# Design review: a minibinder against a bacterial deaminase

The starting design is a 66-residue minibinder that lays three strands across a largely helical patch of its target, a bacterial deaminase.

Starting design: MEEILRQISGYELSDEDKRKIEAAQEEGLAILNVREKSSGLPVKVFVFFDKATREWSYKAYLRRPR

Target: MSAPIGPYSPIVRAGSLVVTSGQLGILPSETGPVLVEGGTSAQLRQALANALELLSSEALRIEDVIKATVFLVDMSEFANVNEVWIEFFAGHRPARTAIGVSALPLGASIEIELWAVDPSESSI

Predicted complex (target, then binder):
Amino acid sequence: MSAPIGPYSPIVRAGSLVVTSGQLGILPSETGPVLVEGGTSAQLRQALANALELLSSEALRIEDVIKATVFLVDMSEFANVNEVWIEFFAGHRPARTAIGVSALPLGASIEIELWAVDPSESSI
Amino acid sequence: MEEILRQISGYELSDEDKRKIEAAQEEGLAILNVREKSSGLPVKVFVFFDKATREWSYKAYLRRPR
Repeated sequence: MSAPIGPYSPIVRAGSLVVTSGQLGILPSETGPVLVEGGTSAQLRQALANALELLSSEALRIEDVIKATVFLVDMSEFANVNEVWIEFFAGHRPARTAIGVSALPLGASIEIELWAVDPSESSI
Repeated sequence: MEEILRQISGYELSDEDKRKIEAAQEEGLAILNVREKSSGLPVKVFVFFDKATREWSYKAYLRRPR
């Protein structure tokens, strides 16, 4: 699991609720975080992979995601974002908020966060 | 590329999946939605290519809990 860039936890569990911090398209490397090359689509693929690794550490799957937030610097990339989104979620459709922002950490073009509910912790 | 195809030979790969893997040599990562041959279960496979070391790796995650 990659070290956080700043003073925060990459993932937090509160009972059945599990949330990630904002995930960037960084490579998991021993020399520290490196932003992937290839623009918004490449960064999103990597950010989603990083988020899933965090969820998997809590025994969660893609289908457990109920909400995603997307922070995008260049809104003209939104169609590319949707293309990667469909590729990643493959028929699962969490609630989603997508907003344009002026800047992101490390000069990233996109950042995402995921909220999930652990079905094994549900009382129903 | 033959190394990664051998590593993930347990999954059913379409021609499109193989094209995505080829593209990962430039893009760094391919996201595949495939089925495991032995079980038929749906699996998400992330195929990574490290351009600096030229090494392949992958991670696989089950899609359905039941």

In the middle of the interface, binder residues L29, I31, K44, F46 and Y61 cover a surface that includes target R45, A49, L52 and F88. Around them, binder K20, E27, K59 and R63 form salt bridges with target E87, R45, E53 and E63, respectively.

Every structure and effect on binding described here comes from computation, not experiment. Each round mutates the reference, meaning the best binder design so far.

## Round 1: Y61F

Binder Y61, on strand 3, rests against target L52 and S56, and Y61F removes its hydroxyl. Predicted binding is weaker, so the starting design remains the reference. The variant cannot be placed reliably on the target. The hydroxyl may suit this partly polar spot, although the starting contacts show no specific role for it.

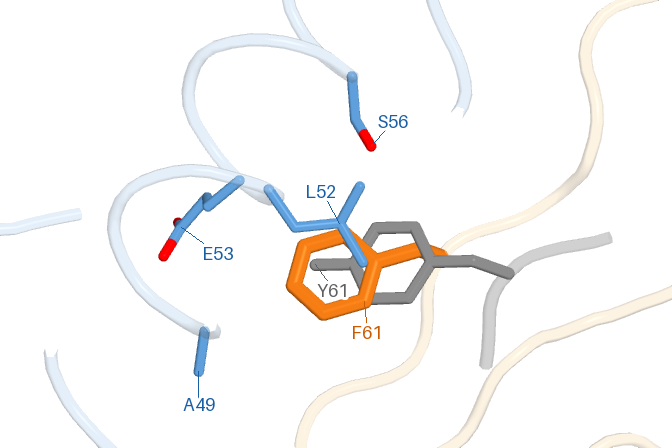
Y61F beside target A49, L52, E53 and S56, with the old side chain in gray, the new one in orange and target residues in blue. Only one of the repeated predictions is pictured each time, with dashes for its possible hydrogen bonds; some don't hold up in repeat predictions, and the text doesn't count them.

## Round 2: K44Y

K44Y puts an aromatic ring on strand 2, where the lysine lies against target I62 and F88 and hydrogen bonds to the backbone of E87 and F88. The variant scores below the reference and is dropped. Its binding mode is uncertain, but a rigid, bulky ring may fit poorly where a flexible chain could bend.

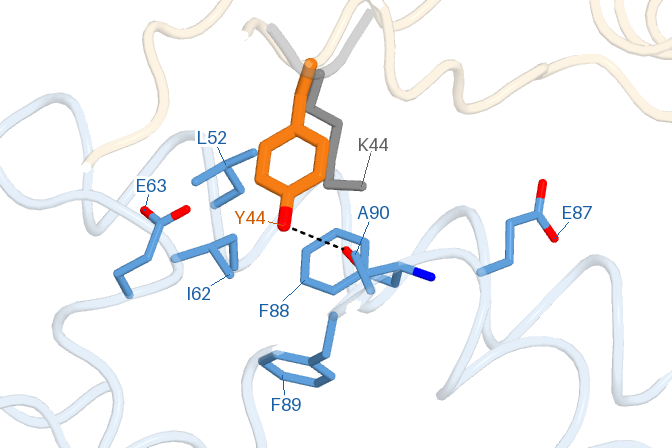
K44Y among target residues including L52, I62, E87 and F88.

## Round 3: F46L

Binder F46, on strand 2, contacts target A49, L52 and F88, and F46L trades its ring for a smaller aliphatic group. Predicted affinity is much higher, and the variant becomes the reference.

The leucine keeps only the contact with target A49, but new contacts appear elsewhere. Binder R63 gains a backbone hydrogen bond to target R61 and meets target I62, while binder R64 reaches target P119. A likely explanation is that less bulk in the center lets the binder settle with its C-terminal loop closer to the target.

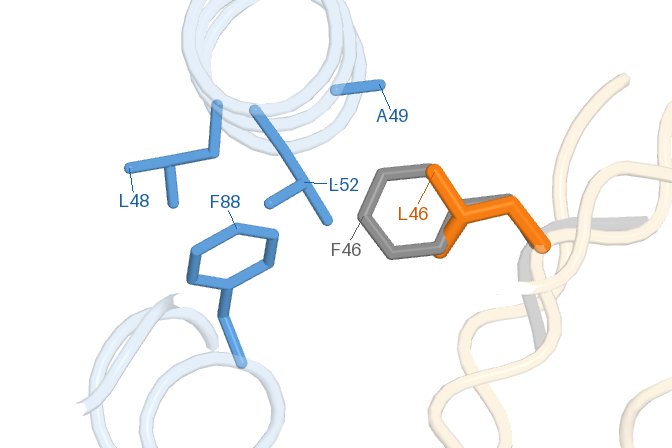
F46L with target L48, A49, L52 and F88.

## Round 4: L29H

L29H replaces a strand 1 leucine that leans on target R45 in the current reference. The result is a far poorer predicted binder and is discarded. No dependable pose emerges. The stem of an arginine offers a nonpolar surface, which a polar imidazole probably covers less well than leucine does.

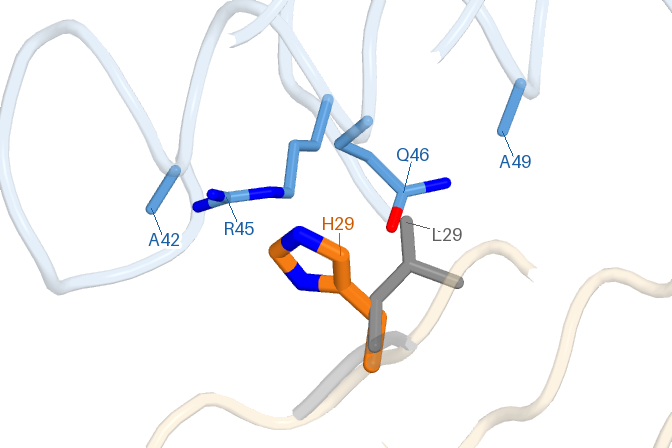
L29H, laid onto the earlier design's pose, with target A42, R45, Q46 and A49.

## Round 5: E2D and L29M

E2D shortens a helix 1 residue with no lasting target contact, and L29M changes the leucine next to target R45. Predicted binding is stronger, and both mutations pass into the reference.

The methionine spans target R45, Q46 and A49, while binder R63 loses its packing against target I62. A long, flexible, nonpolar chain plausibly follows the target helix better. That makes L29M the likelier contributor, though neither mutation is tested alone.

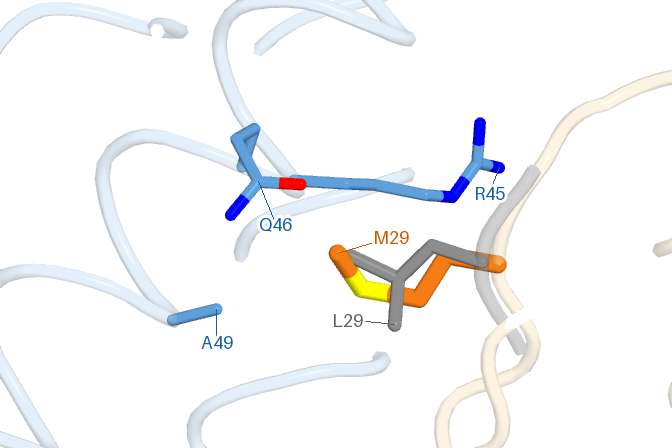
L29M with target R45, Q46 and A49.

## Round 6: K44V

Binder K44 now touches target F88 and hydrogen bonds to its backbone. K44V substitutes a short, branched, nonpolar side chain. The variant scores above the reference and takes its place.

The valine sits against target I62, and binder R63 gains packing with target I62 and E63 plus a hydrogen bond to the backbone of F89. In exchange, binder K20 loses its salt bridge to target E87, binder Y61 a hydrogen bond to target E53, and binder R64 its packing with target D64. Valine suits a strand, and its compactness may let the nearby loop seat in a way that lysine and tyrosine do not.

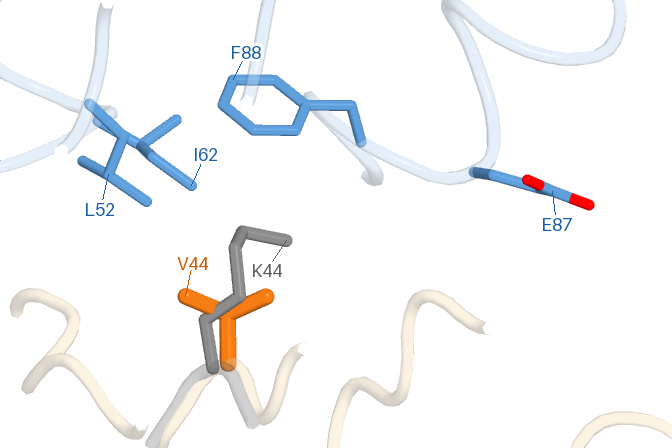
K44V with target L52, I62, E87 and F88.

## Round 7: K18L

K18L removes a charge from helix 2, at a position with no persistent target contact. Predicted affinity is essentially unchanged, and the reference stands. The leucine also stays clear of the target, which probably explains the indifference.

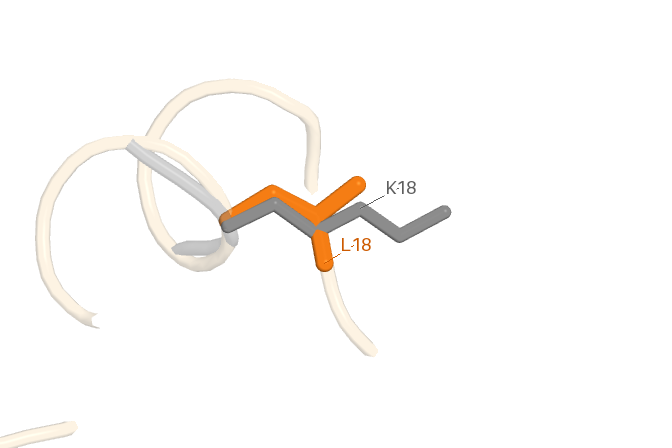
K18L, with no target residue near enough to be drawn.

## Round 8: L62Y

Binder L62, on strand 3, lies against target R61, and L62Y makes it aromatic. The variant scores about level with the reference and is not kept. The tyrosine only grazes target R61. Aromatic rings can stack on arginine, but this one appears to gain nothing that way.

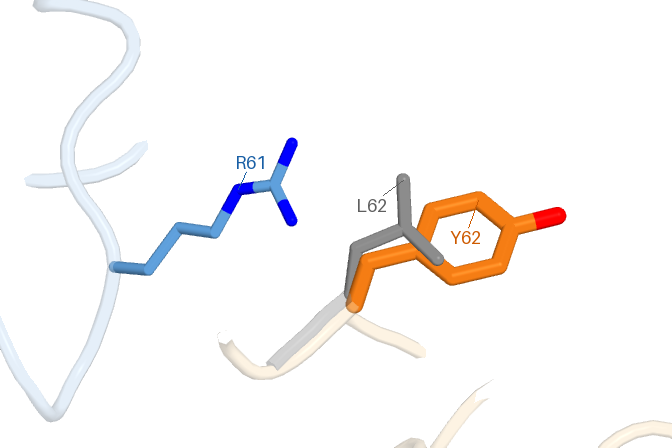
L62Y with target R61.

## Round 9: E27D and T53R

E27D shortens the helix 2 glutamate that forms a salt bridge with target R45, while T53R changes a loop residue that has no stable target contact. Predicted binding is about the same, and neither mutation is adopted. The aspartate loses the bridge and merely brushes target A42, and the new arginine finds no steady partner. Either the bridge matters little or the two mutations offset each other.

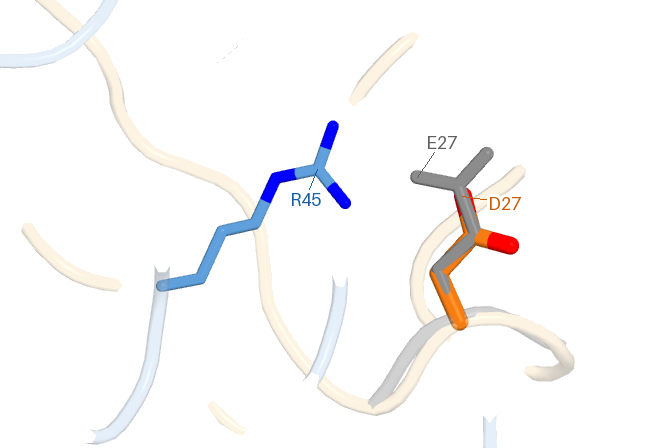
E27D with target R45.

## Round 10: A52K

A52K adds a positive charge at a binder loop position that does not engage the target. The variant is neither a better nor a poorer predicted binder, so the reference holds. The lysine makes no lasting contact either, suggesting that this loop lies outside the interface.

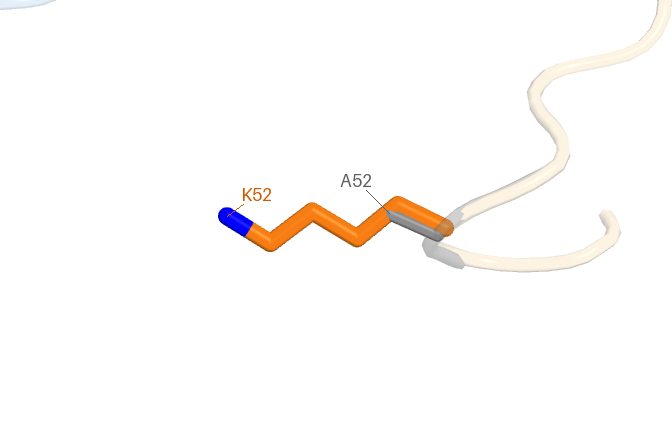
A52K, with no target residue within drawing distance.

## Round 11: F48E

Binder F48, on strand 2, skims target Q46 and A49, and F48E swaps its ring for an acid. Predicted affinity stays about where it was, and the phenylalanine is retained. The glutamate has only a faint contact with target Q46. The position is probably exposed enough to hold a charge without burying it.

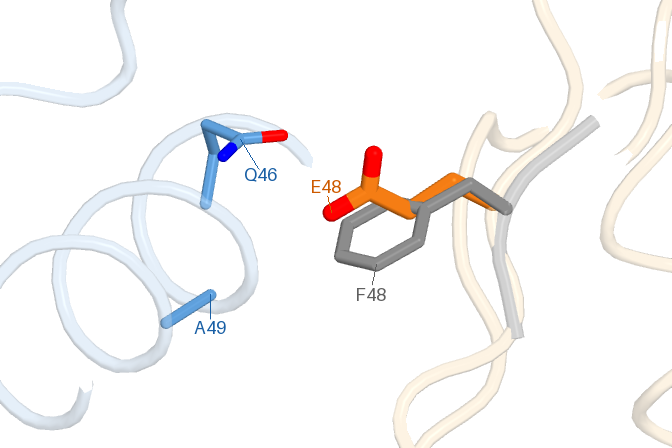
F48E with target Q46 and A49.

## Round 12: E27D

E27D now comes alone, again shortening the binder's salt-bridge partner for target R45. It scores on a par with the reference, which is kept. As before, the aspartate gives up the bridge and just reaches target A42. With no second mutation to compensate, the bridge appears to contribute little, as is common for ion pairs exposed to water.

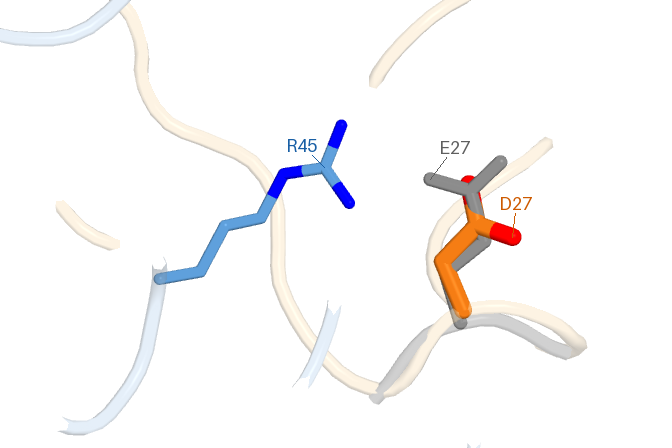
E27D beside target R45.

## Round 13: K59H and R63W

K59H replaces the strand 3 lysine that pairs with target E53. R63W replaces the loop arginine that forms a salt bridge with target E63, packs against target I62 and E63, and makes backbone-mediated hydrogen bonds with target R61 and F89. Predicted binding is far weaker, and the pair is rejected.

The variant has no trustworthy pose. Losing positive charge opposite both glutamates is a plausible cause, as is the bulk of tryptophan, but the two mutations cannot be separated.

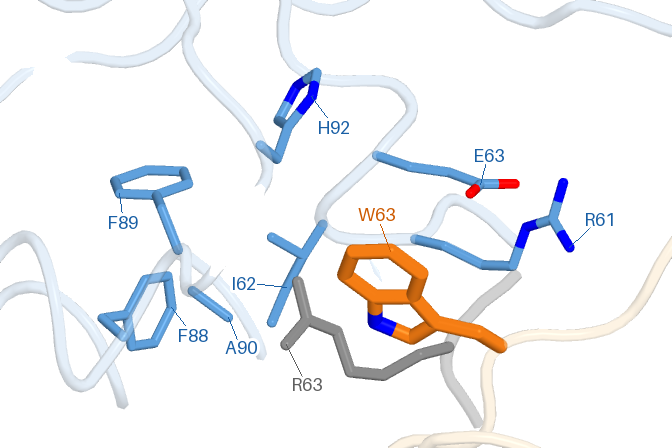
R63W among target residues including R61, I62, E63 and F89.

## Round 14: Y61W

Y61W enlarges the binder ring that covers target L52 and S56. Predicted affinity is lower, so the tyrosine stays. The tryptophan contacts target L52 and E53 and hydrogen bonds to S56, which does not explain the decline. Since phenylalanine also fares worse, the site may prefer tyrosine's combination of size and polar tip.

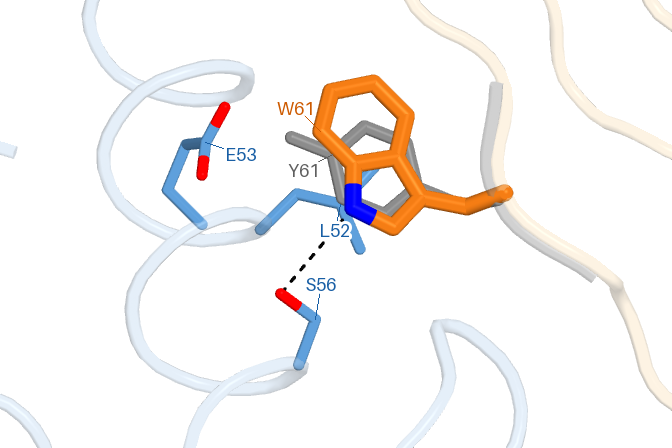
Y61W with target L52, E53 and S56.

## Round 15: I31V

Binder I31, on strand 1, nestles among target R45, E87 and F88, and I31V trims it by one carbon. The variant is a poorer predicted binder and is set aside. The valine keeps target E87 and F88 but no longer reaches R45. Binder L46 picks up a contact with target F88, apparently too little to make up for the lost packing.

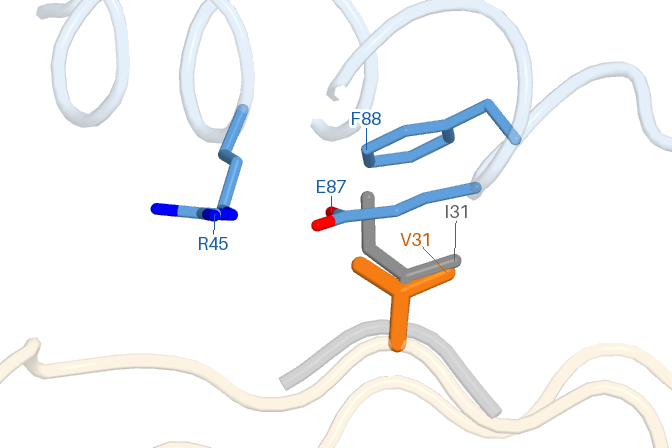
I31V with target R45, E87 and F88.

## Round 16: F48L

F48L puts a smaller nonpolar residue where the binder's ring lightly meets target Q46 and A49. Predicted binding is effectively unaltered, and the reference carries on. The leucine has no consistent target contact. Together with F48E, this suggests that the position adds little to the interface.

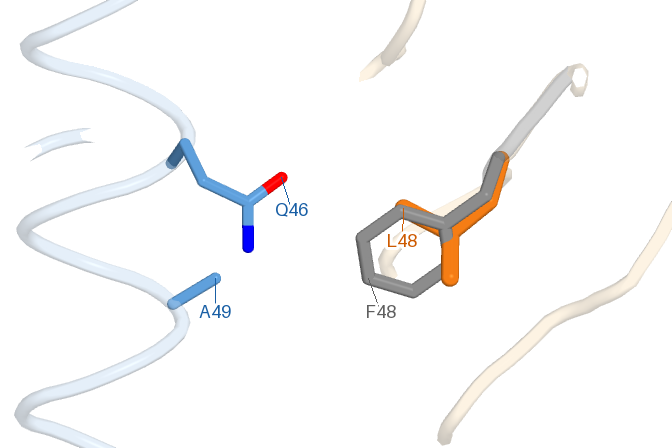
F48L with target Q46 and A49.

## Round 17: M29V and K51P

M29V shortens the methionine lying across target R45, Q46 and A49, and K51P places proline at a loop position without a steady target partner. The pair scores below the reference and is not carried forward.

The valine holds only target Q46 and the proline stays off the target, while binder F48 gains packing on target A49. Lost reach at binder position 29 would fit round 5, but an effect of proline on the loop cannot be excluded.

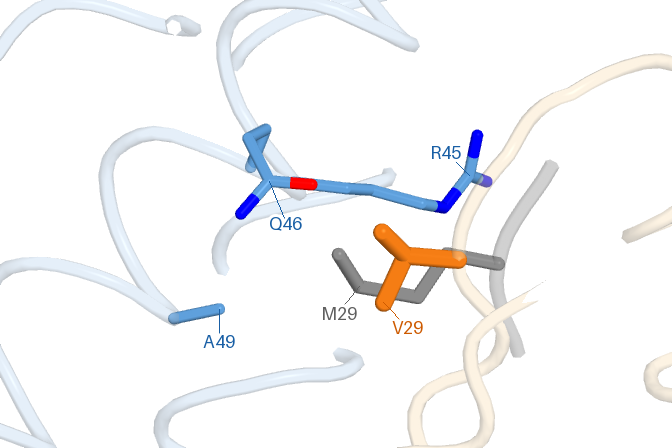
M29V with target R45, Q46 and A49.

## Round 18: L62D and R63L

L62D puts an acid in place of the leucine resting on target R61. R63L puts leucine in place of the arginine that engages target R61, I62, E63 and F89. Predicted affinity is much lower, and the reference is unchanged.

No reliable placement is found. Leucine cannot reproduce arginine's salt bridge, and aspartate is a poor strand former, so either mutation could be responsible. The parallel with round 13 points toward binder R63 without isolating it.

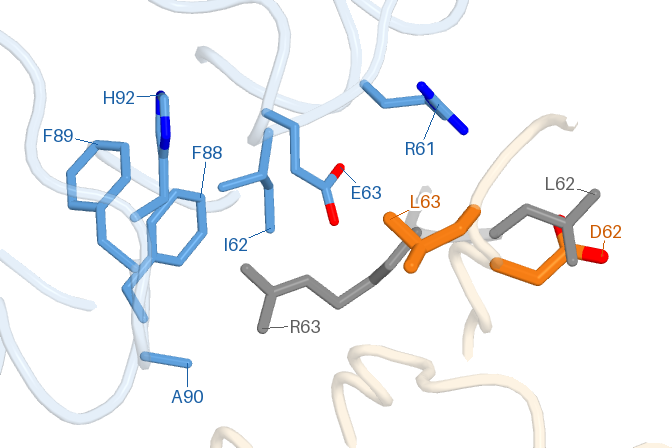
L62D and R63L among target residues including R61, I62, E63 and F89.

## Round 19: R63K and R64H

R63K keeps the charge of the arginine that contacts target R61, I62, E63 and F89. R64H changes its neighbor, which packs on target R61 and E63, makes a backbone hydrogen bond to E63 and forms a salt bridge with target D64, while sitting near the like charge of R61. Predicted binding is weaker, and both arginines remain.

The lysine retains the backbone hydrogen bond to target R61 and packing on E63, but loses the salt bridge and the contacts with target I62 and F89. The histidine keeps most of its predecessor's contacts, with a hydrogen bond to target D64 replacing the bridge. Charge alone seems insufficient at binder position 63, though R64H may share the cost.

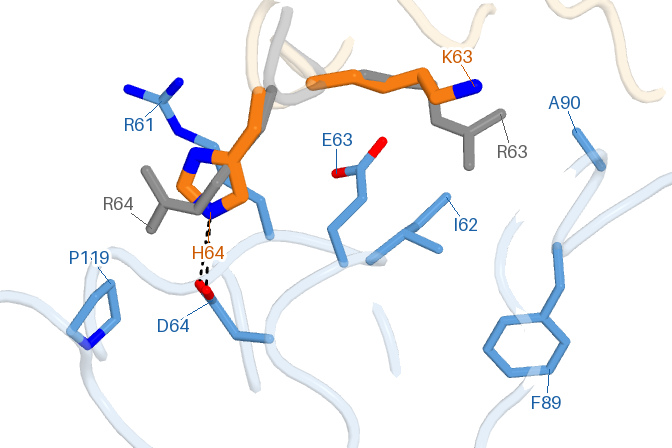
R63K and R64H among target residues including R61, I62, E63, D64 and F89.

## The final design

The best design overall is the reference from round 6, which carries E2D, L29M, K44V and F46L. It is a far better predicted binder than the starting design, and its interface is modelled with confidence.

Final design: MDEILRQISGYELSDEDKRKIEAAQEEGMAILNVREKSSGLPVVVLVFFDKATREWSYKAYLRRPR

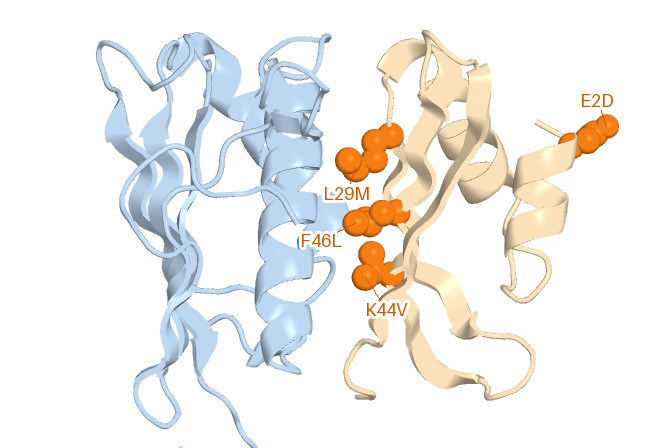
The final complex, with the target in pale blue, the binder in pale orange and side chains that differ from the start as orange spheres.

## What this target wants from a binder

The predictions favor a nonpolar strand face with carefully matched side-chain sizes. Strand 2 does best with compact aliphatic residues, binder V44 against target I62 and binder L46 against target A49. Strand 1 appears to need more reach, with binder M29 across target R45, Q46 and A49, and binder I31 spanning target R45, E87 and F88. Tyrosine is the preferred ring at binder position 61, over target L52 and S56.

At the edge, the predictions favor keeping binder R63 against the target loops around E63 and F89, along with binder K59 and R64 opposite target E53 and D64. That evidence comes only from paired mutations, and the hydrogen bond from binder N33 to the backbone of target E87 is untested. Binder positions 18, 27, 48, 52 and 53 tolerate the substitutions tried, and position 62 accepts tyrosine.

On the binder, the predictions argue against aromatic bulk at positions 44 and 46, a polar ring or probably a short side chain at 29, trimming I31, and giving up the arginine at 63.